Designing a nanobody against a restriction-modification specificity protein

The target is a bacterial type I restriction-modification DNA specificity domain-containing protein.

Target sequence: MVKLGNIATDIFRGSGIKRNEVTVEGVPCIRYGEIYTSYEISFTNCISHTNEDVVKNPKWFQHGDIIFTITGESVEEIAKSIAYLGHEKCMAGGDTVVLKHNQEPRYISYALSTRRAQEQKSKGKVKSKVVHSSVPALKEIKIPLPDYKTQKRIADILDNFHNLINDISSGLPAEIAARQKQYEYYRDKLLTFKELS

Starting nanobody, numbered sequentially along the chain: QVQLVESGGGSVQAGGSLRLSCAASGVIFSIIWAGWFRQAPGKQREFVAAIFYEDDSIYYADSVKGRFTITRDNAKNTMYLQMDSLKPEDTAVYYCNALIRDSSGDFDLYWGQGTQVTVSS

Modelled complex:
């Protein structure tokens, strides 16, 4: 188990992008609310754009970076994280945090999606209209960090399983829920390493 | 060591049928799920059908529902895809894929090498 603060080569907050600064075309950007509604695990394209001339002191993310929310309405979902797999430089909006690292990006996102990771993200937070996290709080989250080959193997397995569930999601709601529960079980099992030696 | 081997591919006329087999060999403790994917030239690989072994839940892509049937034979560790009413759009390399727990208690993802299916107008 390794702290995110020790995994990070850099970690910083995004810079505010106002709603009226979002455009159809321009520099790709991410706003924290979109992380909850429009992205899962990893993504290649931002749905939002902005004009870099109007964003003061922009903050950037690039291929491989992890983006977190630090504002939300749910203790159970605060600090949702996603991995950027695209190849453009993108602007990170306010109430996000960018984590730079030298690990396998899909693996980091999957490891941060486990029940054990969410419990750490939610620790000490109380139900309120707006729930917050912070860079110091995110740095204290611990995840398992095997070698890169193992990270890639686990990410490949989980990508296949996750994509399979998405491919069958046009079925009955109860069956989708059963497959999602099975995915979560095997995700958490794959990301539980025996550290007794 | 676990290996998956597909067979049963070939060429048929539109409206014809083919039956694909995926045989699993090696020391297998359990299979969590198994299924079929296909990839046409210049396209991304797409889901065709899957079976979840714990409860025998079966799923099909919308494009093959009612035409394809996935089955299994546990005694032979073999999964089948019966493909009926074939269309030129079904032309692709078909891959079997499974999440398998080996005798060591670890599980991993396995792919076959693929079998070509060609459907002529």

All structures and binding effects here come from computation, not measurement.

Problem 1. The first round makes the swap Asp106Tyr in the nanobody's CDR3, where the aspartate has no steady contact with the target. Would one anticipate a drop in predicted binding relative to the starting design?

Solution. Yes, much weaker binding is predicted, and the variant has no reliable docked position. Lost contacts cannot explain this, though a bulky ring might disturb the loop's shape. The starting design remains the running best.

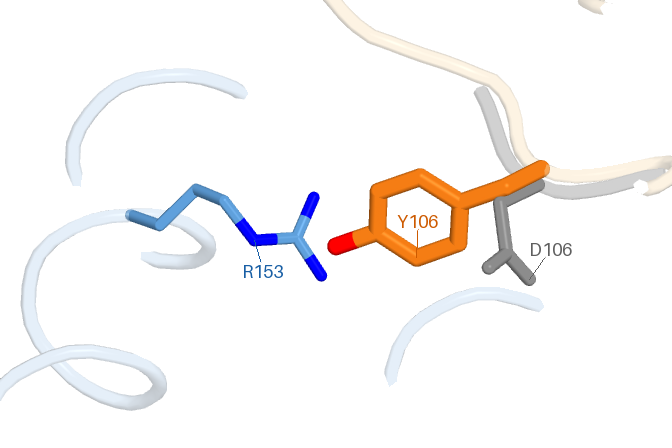
Asp106Tyr is overlaid on the earlier pose near target Arg153, with the old side chain gray, the new one orange and target residues blue. The close-ups each come from a single predicted structure, whose polar contacts are dashed; the description keeps to bonds found in a majority of the models.

Problem 2. Asp55Ser replaces a CDR2 aspartate that forms a salt bridge with target Arg179. Is the variant predicted to bind worse than the running best?

Solution. Yes, the prediction is far worse, so the swap is dropped. The model cannot place this variant with confidence. Serine is uncharged, which suggests that the charge pairing with Arg179 matters.

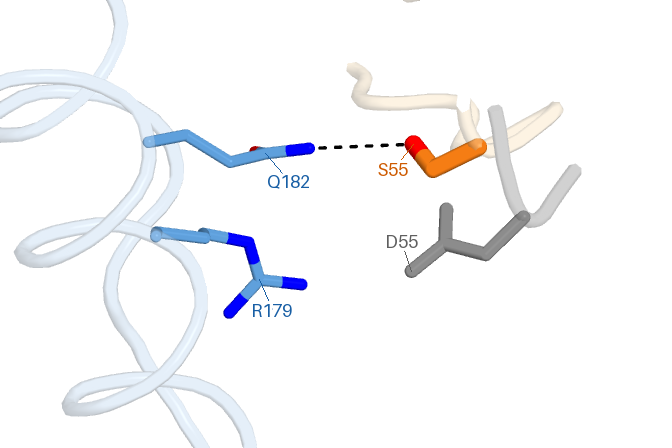
Asp55Ser is shown with target Arg179 and Gln182.

Problem 3. Phe107Arg changes a CDR3 residue that rests against target Tyr186, Lys189 and Leu190 while its backbone hydrogen-bonds to target Arg153. Classify the predicted effect as affinity-enhancing, affinity-reducing or neutral.

Solution. It is predicted to be strongly affinity-reducing, and Phe107 stays. No dependable pose emerges. Arginine probably suits this largely nonpolar patch poorly, and it would bring a positive charge close to Lys189.

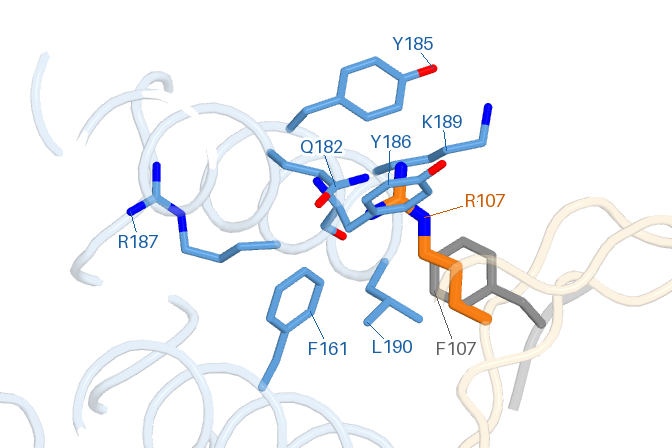
Phe107Arg is overlaid on the earlier pose near target Tyr186, Lys189 and Leu190.

Problem 4. Phe52Ser removes a CDR2 ring that lies against target Phe161, Leu164, Arg179 and Gln182. Would the variant be expected to bind less well than the running best?

Solution. Yes, it is expected to bind far less well and is set aside. Its placement is uncertain. Small, polar serine likely leaves a gap where the ring covers hydrophobic target surface.

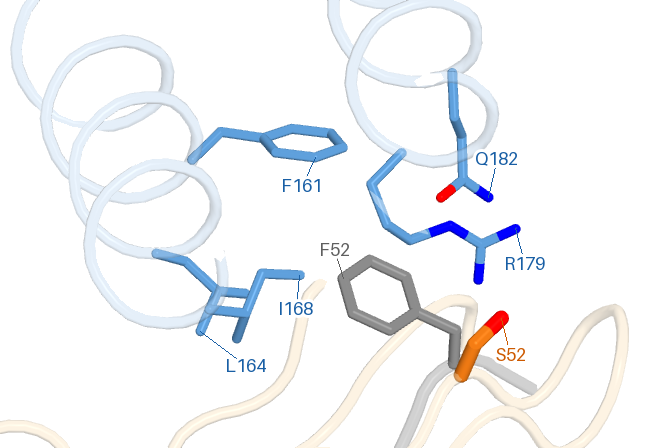
Phe52Ser is overlaid on the earlier pose among target Phe161, Leu164, Arg179 and Gln182.

Problem 5. Asn97Gln lengthens a CDR3 side chain that only grazes target Asn160. Is modelled binding worse than for the running best?

Solution. Yes, modelled binding is much worse, with no trustworthy pose, so Asn97 stays. Such a light contact hardly explains the result, although there may be little room for a longer amide.

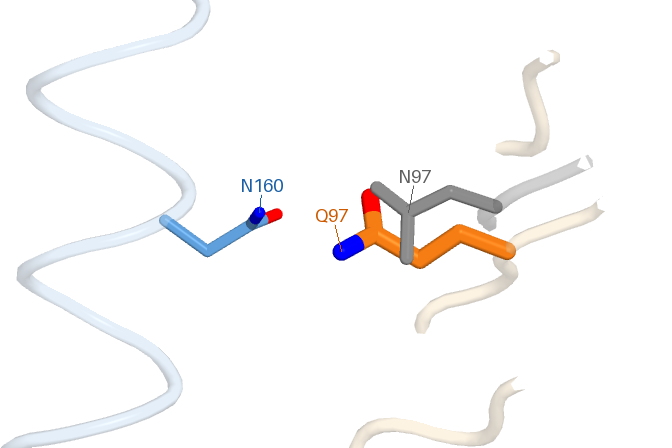
Asn97Gln is shown beside target Asn160.

Problem 6. Leu99Phe replaces a CDR3 leucine that touches target Phe161. Does this swap enhance predicted affinity, reduce it or leave it unchanged?

Solution. It enhances predicted affinity, and the variant becomes the running best. The ring keeps the contact with Phe161 and also reaches target Ile157, Tyr186 and Leu190, probably filling a hydrophobic hollow more completely. Nearby, binder Trp33 loses touch with target Asn160, and binder Phe107 with Leu190. Binder Arg101 also moves away from the like charge of target Lys189, which may help.

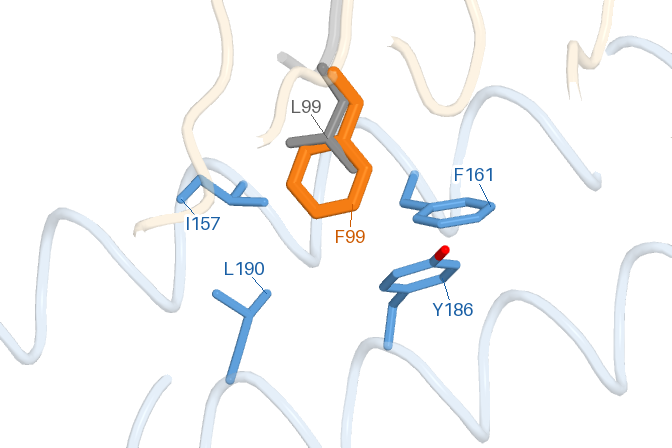
Leu99Phe is shown with target Ile157, Phe161, Tyr186 and Leu190.

Problem 7. Leu109Thr alters a CDR3 leucine lying against target Ile157 and Asn160. Would one anticipate a drop in predicted binding relative to the running best, which now carries Phe99?

Solution. Yes, far weaker binding is predicted, and the swap is not kept. The variant cannot be docked confidently. Threonine offers less nonpolar surface, which may be costly with the loop as it stands.

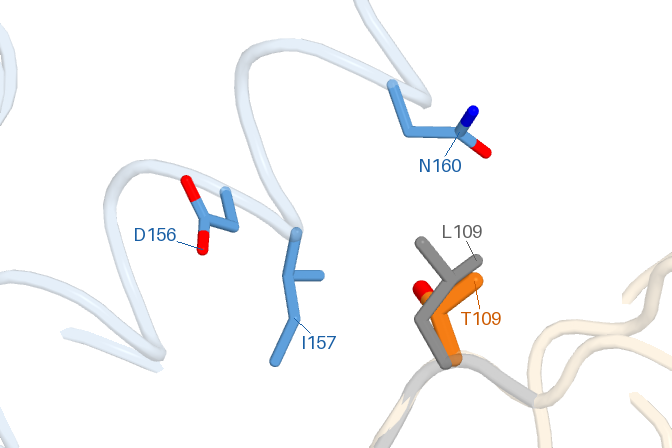
Leu109Thr is overlaid on the earlier pose near target Asp156, Ile157 and Asn160.

Problem 8. Phe107Leu changes the CDR3 residue that now leans on target Tyr186 and Lys189, with its backbone still bonded to target Arg153. Is the variant predicted to bind worse than the running best?

Solution. No, it is predicted to bind better, so Leu107 joins Phe99 in the running best. Leucine retains those contacts and regains target Leu190. Unlike arginine it keeps the position hydrophobic, and its smaller size may fit better alongside Phe99.

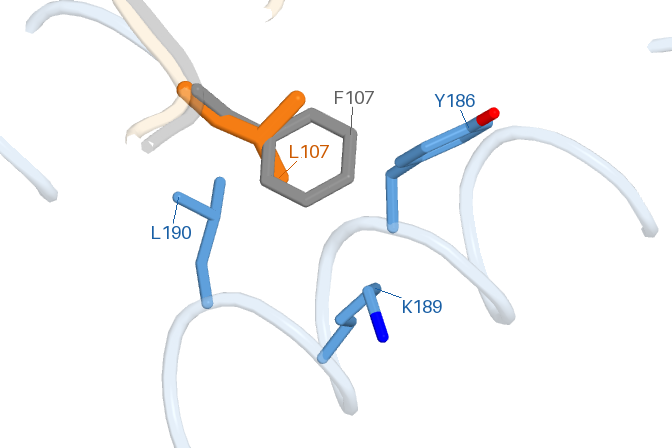
Phe107Leu is shown with target Tyr186, Lys189 and Leu190.

Problem 9. Leu109Thr is tried again, now on the Leu99Phe/Phe107Leu design, where Leu109 still touches target Ile157 and Asn160. Classify its computed effect as affinity-enhancing, affinity-reducing or neutral.

Solution. It is computed to be affinity-enhancing and is carried forward. Threonine keeps both contacts, and neighbouring binder Asp108 now touches Ile157. Only residue 107 differs from round 7, so the swap's value appears to depend on that position. Perhaps Leu107 lets the loop settle in a way that suits the shorter side chain.

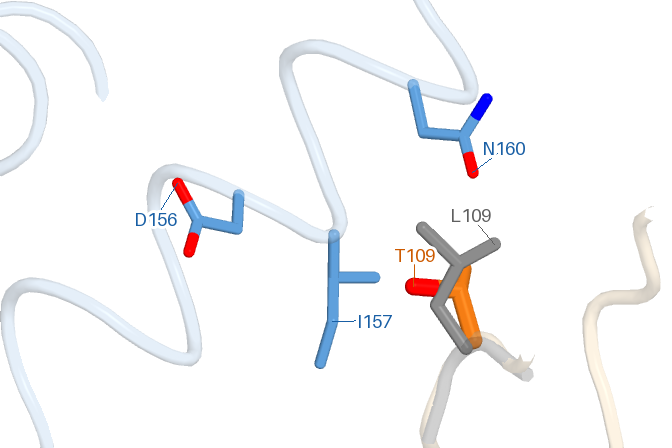
Leu109Thr is shown with target Asp156, Ile157 and Asn160.

Problem 10. Trp33Tyr replaces a CDR1 tryptophan that spans target Asn160, Phe161 and Leu164. Would the variant be expected to bind less well than the running best?

Solution. Yes, much weaker binding is expected, and Trp33 stays. Of those partners, tyrosine reaches only Leu164. Binder Glu54 also loses hydrogen bonds to target Gln182 and Tyr186, and binder Asp108 parts from target Ile157. The broad indole ring seems to help seat the whole interface.

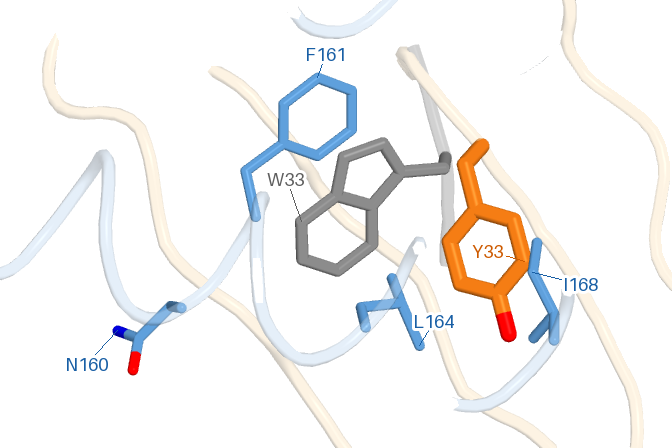
Trp33Tyr is shown with target Asn160, Phe161, Leu164 and Ile168.

Problem 11. Phe99Glu replaces the CDR3 ring now nestled against target Ile157, Phe161 and Tyr186. Is modelled binding worse than for the running best?

Solution. Yes, modelled binding is far worse, so the swap is rejected. No convincing pose is found. Burying a negative charge among these hydrophobic side chains is likely to be costly.

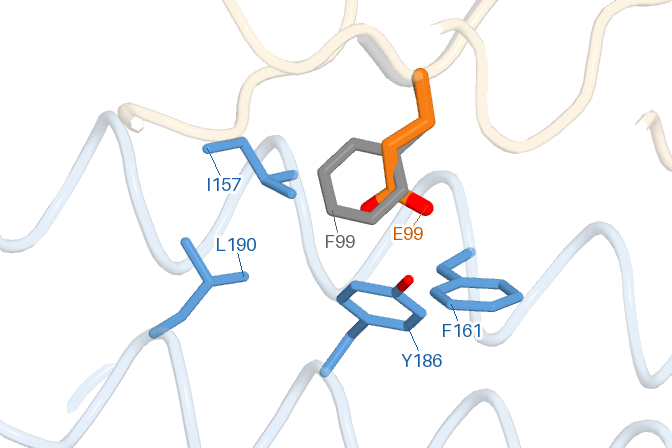
Phe99Glu is overlaid on the earlier pose among target Ile157, Phe161, Tyr186 and Leu190.

Problem 12. Phe52Tyr adds a hydroxyl to the CDR2 ring, which now contacts target Phe161, Leu164, Ile168 and Arg179. Is the predicted effect affinity-enhancing, affinity-reducing or neutral?

Solution. The prediction is strongly affinity-reducing, with no settled pose, and Phe52 stays. The hydroxyl may be crowded or lack a hydrogen-bond partner. Together with the serine result, this suggests a snug, nonpolar site.

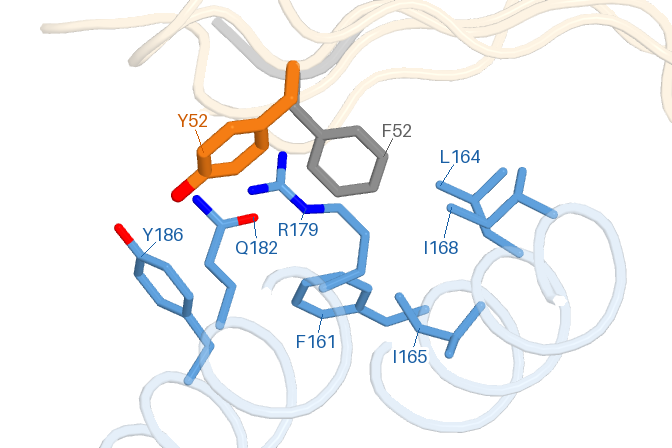
Phe52Tyr is overlaid on the earlier pose among target Phe161, Leu164, Ile168 and Arg179.

Problem 13. Ser57Ala removes a CDR2 hydroxyl from a residue that hydrogen-bonds to target Arg179. Would one anticipate a drop in predicted binding relative to the running best?

Solution. No, comparable binding is predicted, and the running best keeps Ser57. Alanine only brushes Arg179. The hydrogen bond seems dispensable, perhaps because binder Asp55 also engages that arginine.

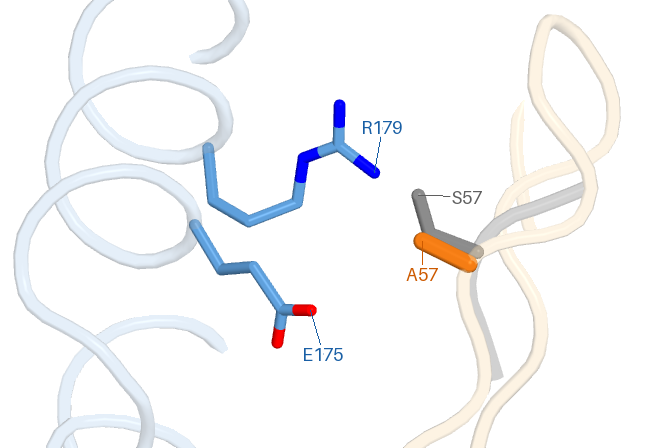
Ser57Ala is shown with target Glu175 and Arg179.

Problem 14. Trp33Leu puts an aliphatic side chain in place of the CDR1 indole covering target Asn160, Phe161 and Leu164. Is the variant predicted to bind worse than the running best?

Solution. Yes, it is predicted to bind far worse and is discarded. Its position on the target is unresolved. Leucine, like tyrosine, is probably too small to cover this surface, so hydrophobicity alone appears insufficient.

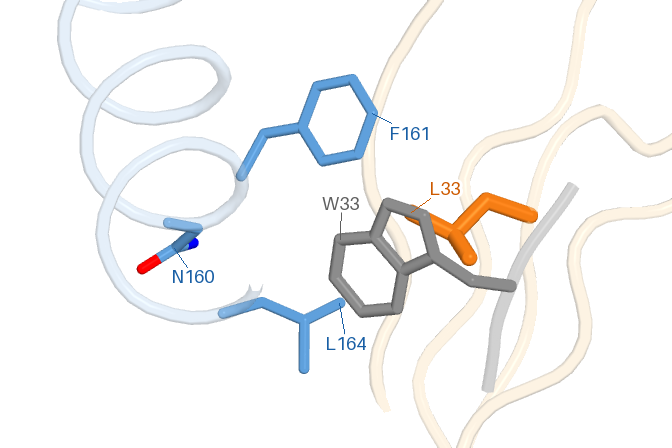
Trp33Leu is shown with target Asn160, Phe161 and Leu164.

Problem 15. Asp108Glu lengthens a CDR3 residue that touches target Arg153 and Ile157 and forms a salt bridge with the arginine. Classify the computed effect as affinity-enhancing, affinity-reducing or neutral.

Solution. It is computed to be strongly affinity-reducing, so Asp108 stays. The variant yields no reliable pose. Since the charge is unchanged, the extra length probably spoils the salt bridge's geometry or the loop's fit.

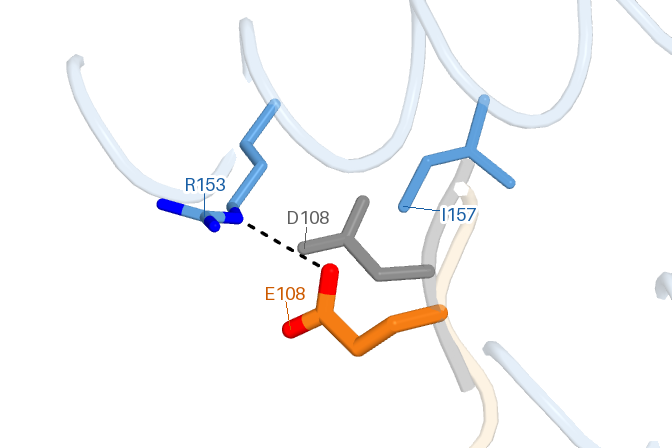
Asp108Glu is shown with target Arg153 and Ile157.

The best design overall is Leu99Phe/Phe107Leu/Leu109Thr. It has a confidently modelled interface and is predicted to bind far better than the starting nanobody.

Final sequence: QVQLVESGGGSVQAGGSLRLSCAASGVIFSIIWAGWFRQAPGKQREFVAAIFYEDDSIYYADSVKGRFTITRDNAKNTMYLQMDSLKPEDTAVYYCNAFIRDSSGDLDTYWGQGTQVTVSS

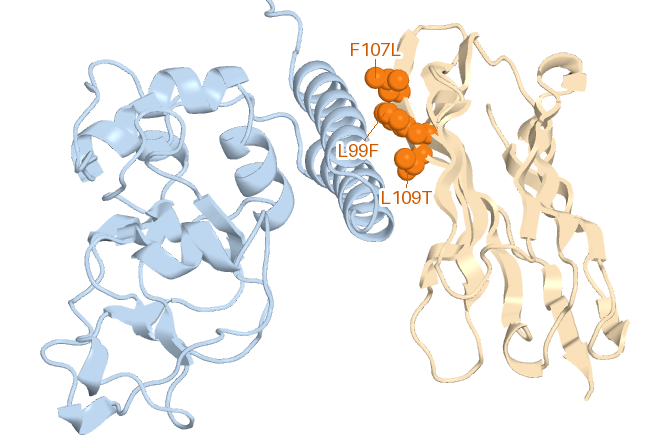
The whole final complex shows the target in pale blue, the binder in pale orange and the changed side chains as orange spheres.

The predictions favor a binder that covers the target's hydrophobic helical surface with closely fitting side chains. That means tryptophan at binder position 33 over target Phe161 and Leu164, phenylalanine at 52 against Phe161, Leu164 and Ile168, and phenylalanine at 99 among Ile157, Phe161 and Tyr186. Leucine suits 107, beside target Tyr186 and Leu190, and threonine at 109 is favored only once that leucine is present. Binder Phe47 and Tyr59 extend the contact around target Ile168 but are untested.

Around this core, the predictions favor aspartates at binder positions 55 and 108, paired with target Arg179 and Arg153, while the Ser57 hydroxyl appears optional. They disfavor charges at 99 or 107, smaller side chains at 33, serine or tyrosine at 52, and extra length at 97 or 108. Even Asp106, with no steady target contact, is predicted to be better left alone than replaced by tyrosine.